Nanobody substitutions at the surface of a Streptomyces monooxygenase

Our target is an antibiotic biosynthesis monooxygenase from Streptomyces, possibly a single domain of the full protein. The site we are looking at spans helices, strands and adjoining loops, and mixes aromatic and aliphatic side chains with glutamates, arginines and accessible backbone.

Here is the target sequence: MSTAPAPLPVVDRDDSGVTVLNRWVTAPPEEQRALADAVLAAWSRGEWPAGLLAVHTFVSTSGDTVFGWEQWTGDEALRAFGTAGGAGGVHAGGLGDAERAGRAGLDARIAAAAGGAQGPEPLLCRPHRSSVTGTRDVPTCIVITTFAFEEAAAARAWSDAVCHADATQPEPTPGGISRHFLIGLDGTQVLNYSEWLDEESHRTFLENPAQTPEWRKVEEFTGLTHGPGRRCRPHGGLTAPGGTAA

And here is our starting binder, a 123-residue nanobody: QVQLVETGGGLVQAGGSLRLSCVASGGTLSSYNMGWFRQAPGKERDFVAGILWSDDFIYYQDSVKGRFTISRDNAKNTVYLQMNSLKPEDTAVYYCKASTGPFSLYSEGNAVWGRGTLVTVSS

In silico complex, binder last:
Amino acid sequence: MSTAPAPLPVVDRDDSGVTVLNRWVTAPPEEQRALADAVLAAWSRGEWPAGLLAVHTFVSTSGDTVFGWEQWTGDEALRAFGTAGGAGGVHAGGLGDAERAGRAGLDARIAAAAGGAQGPEPLLCRPHRSSVTGTRDVPTCIVITTFAFEEAAAARAWSDAVCHADATQPEPTPGGISRHFLIGLDGTQVLNYSEWLDEESHRTFLENPAQTPEWRKVEEFTGLTHGPGRRCRPHGGLTAPGGTAA
Amino acid sequence: QVQLVETGGGLVQAGGSLRLSCVASGGTLSSYNMGWFRQAPGKERDFVAGILWSDDFIYYQDSVKGRFTISRDNAKNTVYLQMNSLKPEDTAVYYCKASTGPFSLYSEGNAVWGRGTLVTVSS
Repeated sequence: MSTAPAPLPVVDRDDSGVTVLNRWVTAPPEEQRALADAVLAAWSRGEWPAGLLAVHTFVSTSGDTVFGWEQWTGDEALRAFGTAGGAGGVHAGGLGDAERAGRAGLDARIAAAAGGAQGPEPLLCRPHRSSVTGTRDVPTCIVITTFAFEEAAAARAWSDAVCHADATQPEPTPGGISRHFLIGLDGTQVLNYSEWLDEESHRTFLENPAQTPEWRKVEEFTGLTHGPGRRCRPHGGLTAPGGTAA
Repeated sequence: QVQLVETGGGLVQAGGSLRLSCVASGGTLSSYNMGWFRQAPGKERDFVAGILWSDDFIYYQDSVKGRFTISRDNAKNTVYLQMNSLKPEDTAVYYCKASTGPFSLYSEGNAVWGRGTLVTVSS
């Protein structure tokens, strides 16, 4: 089994059943890239888990955050990785923490390299809906934001409304490449992963929201609160041998 | 519902500085989009500066860029506007706005406004 580097995940791939977003807070900011490198290195040193499709990392433009993005075929594969290497995190005799299989071993390898970073803080979610322009432009700015809704039905409805607003506006959003919505396992959290030509394009979107009735409906939704959000640059990734279907 | 109170307005000479504060009560600002707007006499209320739910997401009206700085202190539940190099055309009532809109400050149905603080810049 071999892995190949890839700069960005294929978020709307059909075979992804569950995604894990991990967040680390780095202090000081100069350790951000070193941590992102360490995360990928930690995945590379272990045997590639069954059912893991891809791992990607992102570094925030603010300098204080690293995101890890794991795509899994489903819950069973993710759970098996979580319990590999021993129940409850107990060491097998004679093995050091960093040599353990599964999530515990991965976490130990990252912690050994991470310095003072705090995390990971995980969010488990499922792909829900995407709005993709089909442009060949290469994104240089990735925006990762999260929202919490009081009601699960509202989380789905809002995500659908955003995609509908994109599809019905008279002109494409300048510099917008894609939006991908994933919904947390309890149904109330929304992860918005979006790809932009550059940071200026995203800033312009925030400063000049479209005035269509559909976008107004999106902005007038209630019963939500914002979670963490950052602009990021792509950093790197690893994909399962055999890659995506072609 | 969150309530907003602006302070720090006053009379200042051109070239001077003021710092406005917007203190929230009845809620926490850590997940709100926050902004400053201003209304000159006889004019419509106009955007000045915004700091959205993420501190990465800050933006300014072109006429104040480089002179004004918006910031947030979540521990004090307060948003600030540092205004430097003030000009007579900056004279206005300055309003703080809080919004839970998903992407911007322009949601009307999710908005709370402060009562305003007057800034007068003399020549």

All structures and binding effects here are computed, and it would take experiments to confirm them. Numbering runs sequentially along each chain, without an antibody numbering scheme. We compare each variant with the parent sequence, meaning the best design up to that point.

Variant 1. We begin in the binder's CDR2 with p.Tyr59Ile, where the tyrosine rests against target Glu207. The substitution is favored by the calculation and enters the parent sequence. Isoleucine keeps that contact and also reaches target Leu206, so a compact, branched side chain probably fits this nonpolar spot on the helix better.

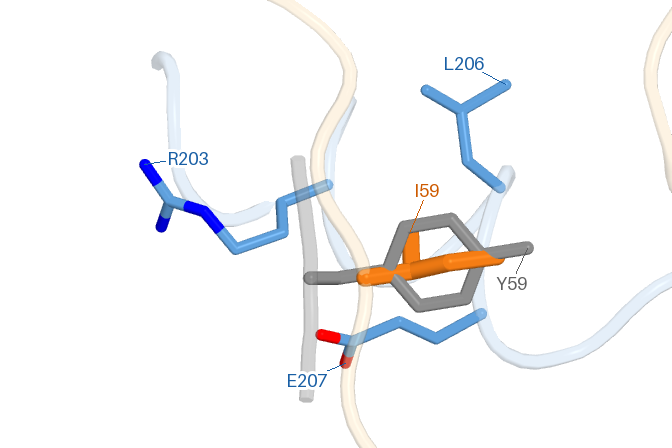
The p.Tyr59Ile substitution near target Arg203, Leu206 and Glu207, with the old side chain gray, the new one orange and target residues blue. Here and below, any dashes link polar atoms that lie close in one sampled model; the text follows the consensus of the predictions, so the two can differ.

Variant 2. Nearby, p.Phe57Pro replaces a CDR2 ring lying among target Val143, Thr145, His202, Leu206, Gly229, Arg230 and Arg231. This is predicted to be strongly deleterious, and we keep phenylalanine. Proline touches only Arg231, and neighboring binder Asp56 loses a backbone hydrogen bond to that residue. Proline likely leaves the pocket empty while also constraining the loop.

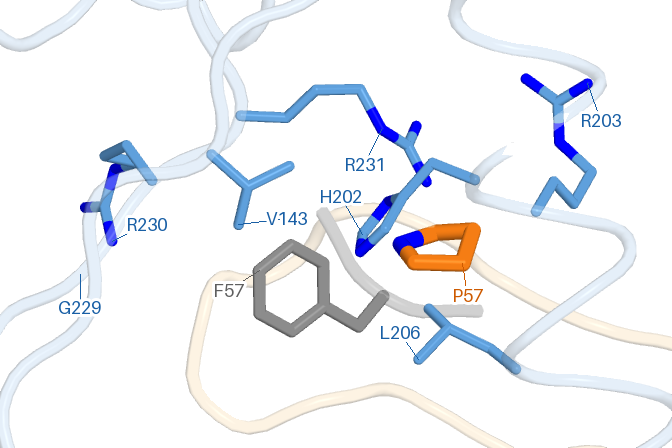
The p.Phe57Pro substitution with target Val143, His202, Leu206, Arg230 and Arg231.

Variant 3. With p.Leu52Phe, we exchange a CDR2 leucine that contacts target Leu206. The calculation favors this variant, which becomes the parent sequence. Phenylalanine has the same partner and may cover it more fully. The surroundings shift too: binder Trp53 gains a hydrogen bond to the target Gly227 backbone, and binder Thr100 takes over backbone bonding to target His226 from Gly101 and Pro102.

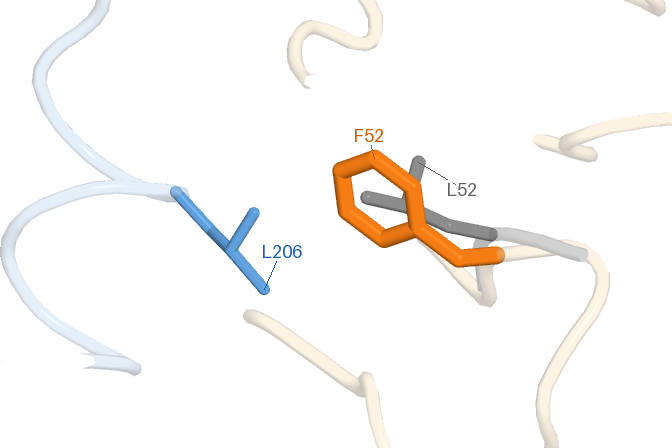
The p.Leu52Phe substitution beside target Leu206.

Variant 4. Turning to CDR3, p.Ser107Phe replaces a serine hydrogen-bonded to the backbone of target Glu219. The change is disfavored by the calculation, so serine stays. The ring spreads across target Pro209, Gln211, Arg216, Glu219 and Glu220, but the serine's bond disappears, as does a salt bridge from binder framework Lys65 to target Glu207. Extra contact with such polar surface apparently does not repay those losses.

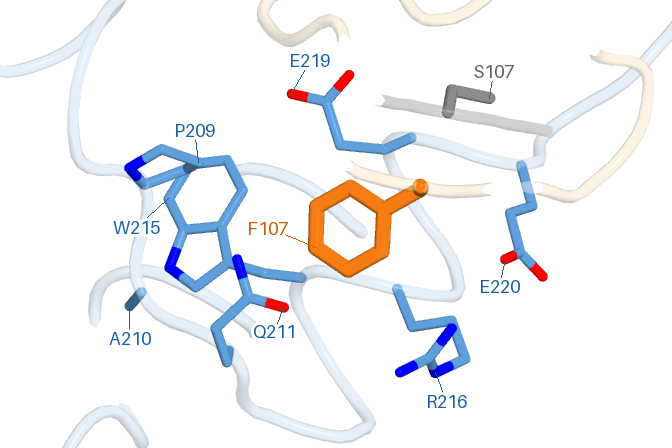
The p.Ser107Phe substitution with target Pro209, Gln211, Arg216, Glu219 and Glu220.

Variant 5. The substitution p.Leu105Ile involves a CDR3 residue with no persistent target contact. It is predicted to be beneficial, and we carry it forward. Isoleucine makes no lasting contact either, so the interface offers no explanation; an effect on loop shape is one possibility.

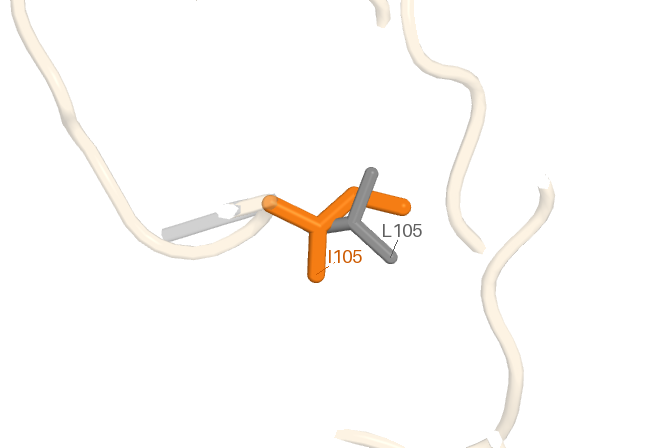
The p.Leu105Ile substitution, with no target residue close enough to be drawn.

Variant 6. Now consider p.Ser31Thr/p.Gly109Ala. In CDR1, Ser31 grazes target His226, while in CDR3, Gly109 only brushes target Glu220. The pair is favored by the calculation, and both join the parent sequence. Threonine settles against target Thr225, alanine rests on Glu220, and the backbones of binder Glu108 and Ala109 hydrogen-bond to Glu220. The added methyl groups may tighten the fit, though we cannot credit either substitution separately.

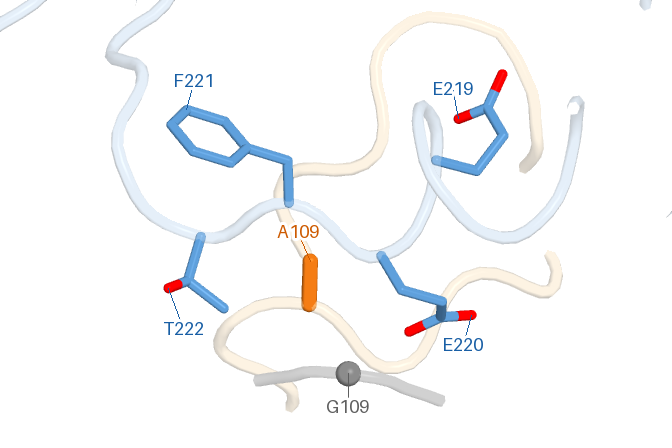
The p.Gly109Ala substitution with target Glu219, Glu220, Phe221 and Thr222.

Variant 7. In p.Pro102Val, the outgoing CDR3 proline sits against target Phe147, Trp158 and Leu224. The predicted effect is essentially neutral, and the parent sequence stands. Valine preserves those contacts, adds target His226 and makes a backbone hydrogen bond to target Glu219, while binder Glu108 and Ala109 lose their bonds to target Glu220. Gains and losses may cancel, with either small nonpolar residue suiting the patch.

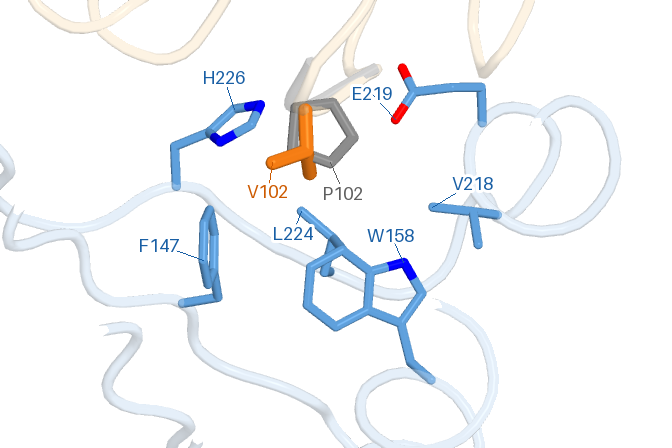
The p.Pro102Val substitution with target Phe147, Trp158, Leu224 and His226.

Variant 8. Back in CDR2, p.Trp53Leu replaces a tryptophan that covers target Thr145, Phe147 and His226 and hydrogen-bonds to the Gly227 backbone. The calculation disfavors it, and tryptophan remains. Of those partners, leucine holds only His226. It seems too small to span these strands, and it has no counterpart to the indole's hydrogen-bond donor.

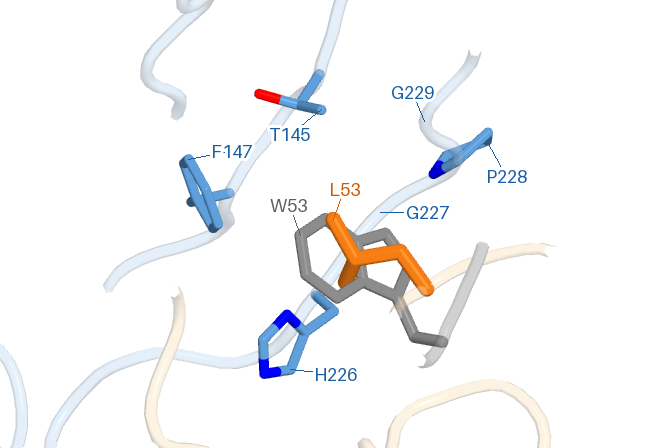
The p.Trp53Leu substitution with target Thr145, Phe147, His226 and Gly227.

Variant 9. Both substitutions in p.Ser54Arg/p.Phe57Tyr fall in CDR2. Ser54 hydrogen-bonds to the target Gly229 backbone, and Phe57 occupies the pocket we saw earlier. The calculation heavily disfavors the combination, and we keep neither. Arginine loses the bond and only skims target Arg230, while tyrosine retains target His202, Leu206 and Arg231 but gives up Val143, Thr145 and Arg230. Charge repulsion or a poorly accommodated hydroxyl could be responsible; this variant cannot separate them.

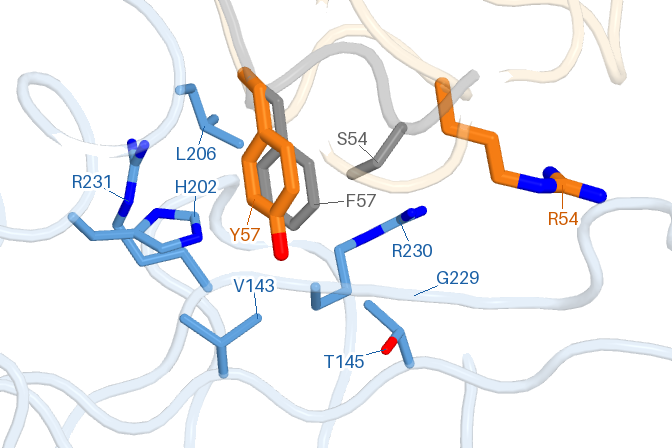
The p.Ser54Arg/p.Phe57Tyr substitutions with target Val143, Thr145, His202, Leu206, Gly229 and Arg230.

Variant 10. Next is p.Ser104Gly, at a CDR3 serine that touches target Pro209 and Glu219 and bonds to Glu219 through its own backbone. A strongly deleterious effect is predicted, so serine is retained. Glycine keeps the hydrogen bond but loses the packing, and binder Phe57 slips away from target Val143. Added flexibility may loosen a loop that needs a defined shape.

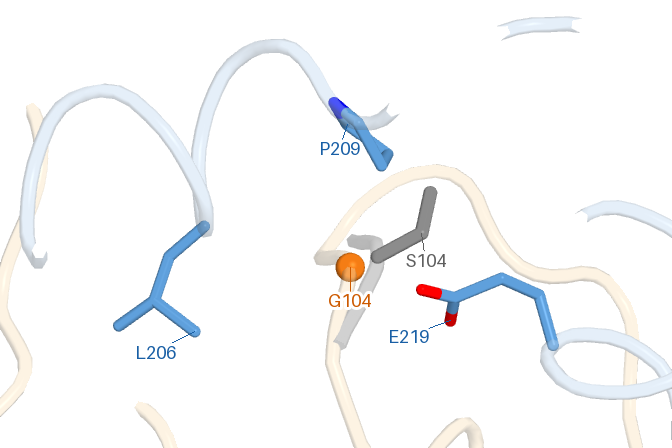
The p.Ser104Gly substitution with target Leu206, Pro209 and Glu219.

Variant 11. The substitution p.Phe103Tyr adds a hydroxyl to a CDR3 ring nestled among target Trp158, Val162, Phe205, Trp215 and Glu219. It is predicted to be roughly neutral, leaving the parent sequence unchanged. Tyrosine maintains those contacts and the backbone hydrogen bond to Glu219, and also touches target Val218. This aromatic pocket appears to tolerate the hydroxyl without rewarding it.

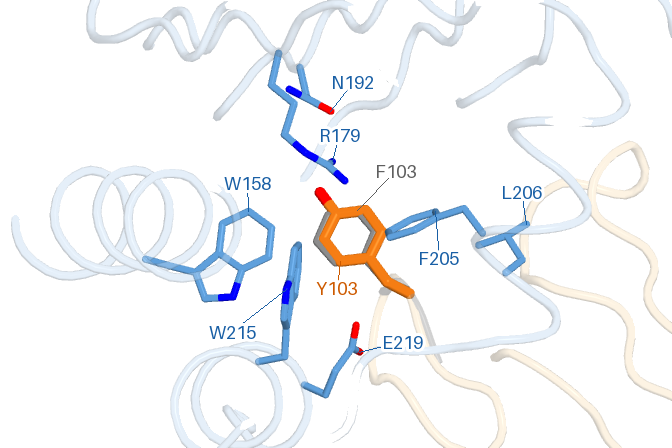
The p.Phe103Tyr substitution with target Trp158, Asn192, Phe205, Trp215 and Glu219.

Variant 12. With p.Phe52Met, we revisit the CDR2 residue lying on target Leu206. Methionine is disfavored by the calculation and is not adopted. It still contacts Leu206, although binder Thr31 parts from target Thr225 and binder Ser107 no longer packs against target Glu219. Since phenylalanine also outranks leucine here, a broad, rigid ring may give better support than an aliphatic chain.

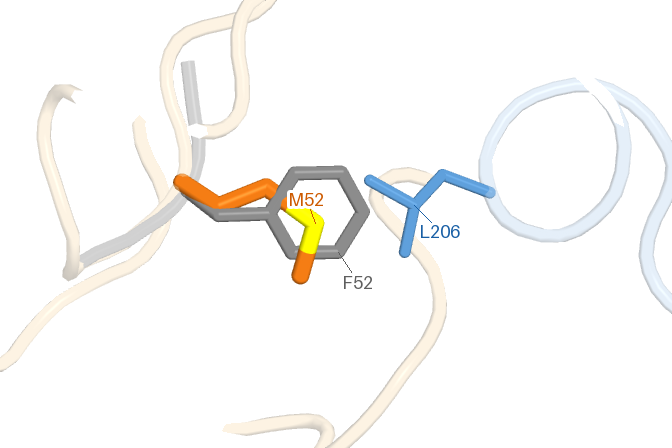
The p.Phe52Met substitution beside target Leu206.

Variant 13. In p.Ile59Gly, we exchange the CDR2 isoleucine that meets target Leu206 and Glu207. The variant is predicted to be severely deleterious, and isoleucine stays. Glycine has only a glancing contact with Glu207. Taken with the tyrosine comparison, this suggests that the position needs a side chain shaped to cover Leu206.

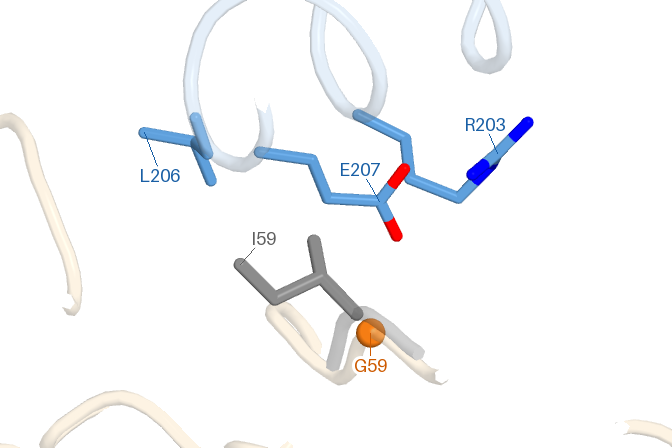
The p.Ile59Gly substitution with target Arg203, Leu206 and Glu207.

Variant 14. We return with p.Phe103Leu to the CDR3 ring in the target pocket around Trp158, Phe205 and Trp215. This is predicted to be deleterious, so we keep phenylalanine. Leucine still reaches target Trp158, Val162 and Trp215 and retains the backbone bond to Glu219, but no longer packs against Phe205 or Glu219. Filling the pocket seems to take an aromatic ring, as phenylalanine and tyrosine both provide.

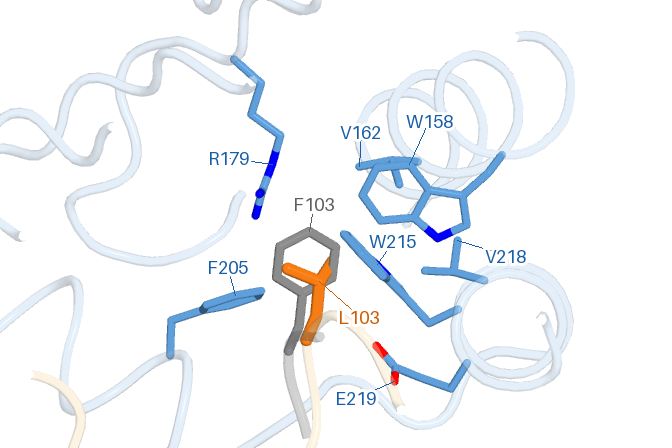
The p.Phe103Leu substitution with target Trp158, Val162, Phe205, Trp215 and Glu219.

Variant 15. In CDR3, p.Gly101Val/p.Phe103Tyr changes both that pocket-filling ring and a glycine lightly touching target Glu219 and His226. The pair is strongly disfavored by the calculation and is set aside. Valine presses against Glu219, while tyrosine hydrogen-bonds to target Asn192 and loses its backbone bond to Glu219. Because tyrosine alone is about neutral, suspicion falls on valine, by itself or in combination; its bulk may distort the loop.

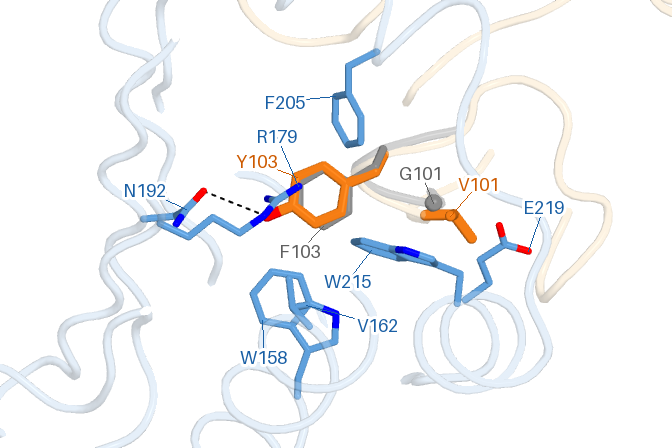
The p.Gly101Val/p.Phe103Tyr substitutions with target Trp158, Asn192, Phe205, Trp215 and Glu219.

The best design overall is variant 6, which carries p.Ser31Thr/p.Leu52Phe/p.Tyr59Ile/p.Leu105Ile/p.Gly109Ala. The calculation strongly favors it over the starting nanobody and models its interface with confidence.

Its sequence is: QVQLVETGGGLVQAGGSLRLSCVASGGTLSTYNMGWFRQAPGKERDFVAGIFWSDDFIIYQDSVKGRFTISRDNAKNTVYLQMNSLKPEDTAVYYCKASTGPFSIYSEANAVWGRGTLVTVSS

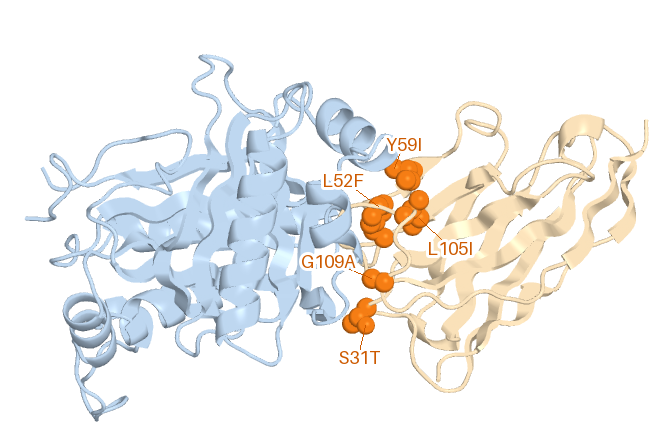
The whole final complex, with the target pale blue, the binder pale orange and side chains that differ from the start as orange spheres.

So what does this target want? The predictions favor aromatic anchors: binder Phe103, or tyrosine, in the target's Trp158, Phe205 and Trp215 pocket; binder Phe57 between target Val143 and His202; and binder Trp53 across target Thr145, Phe147 and His226. Around target Leu206, they favor phenylalanine at binder position 52 and isoleucine at 59, while position 102 accepts proline or valine.

Along the polar edge, the predictions favor small residues, with binder Ser104 and Ser107 beside target Glu219. The best design also keeps binder Ser54 and Gly101, and includes Ile105 and the Thr31 and Ala109 pair. The calculations argue against shrinking the anchors, placing glycine at 59 or 104, putting a ring at 107 and, less conclusively, adding bulk at 101 or combining Arg54 with Tyr57.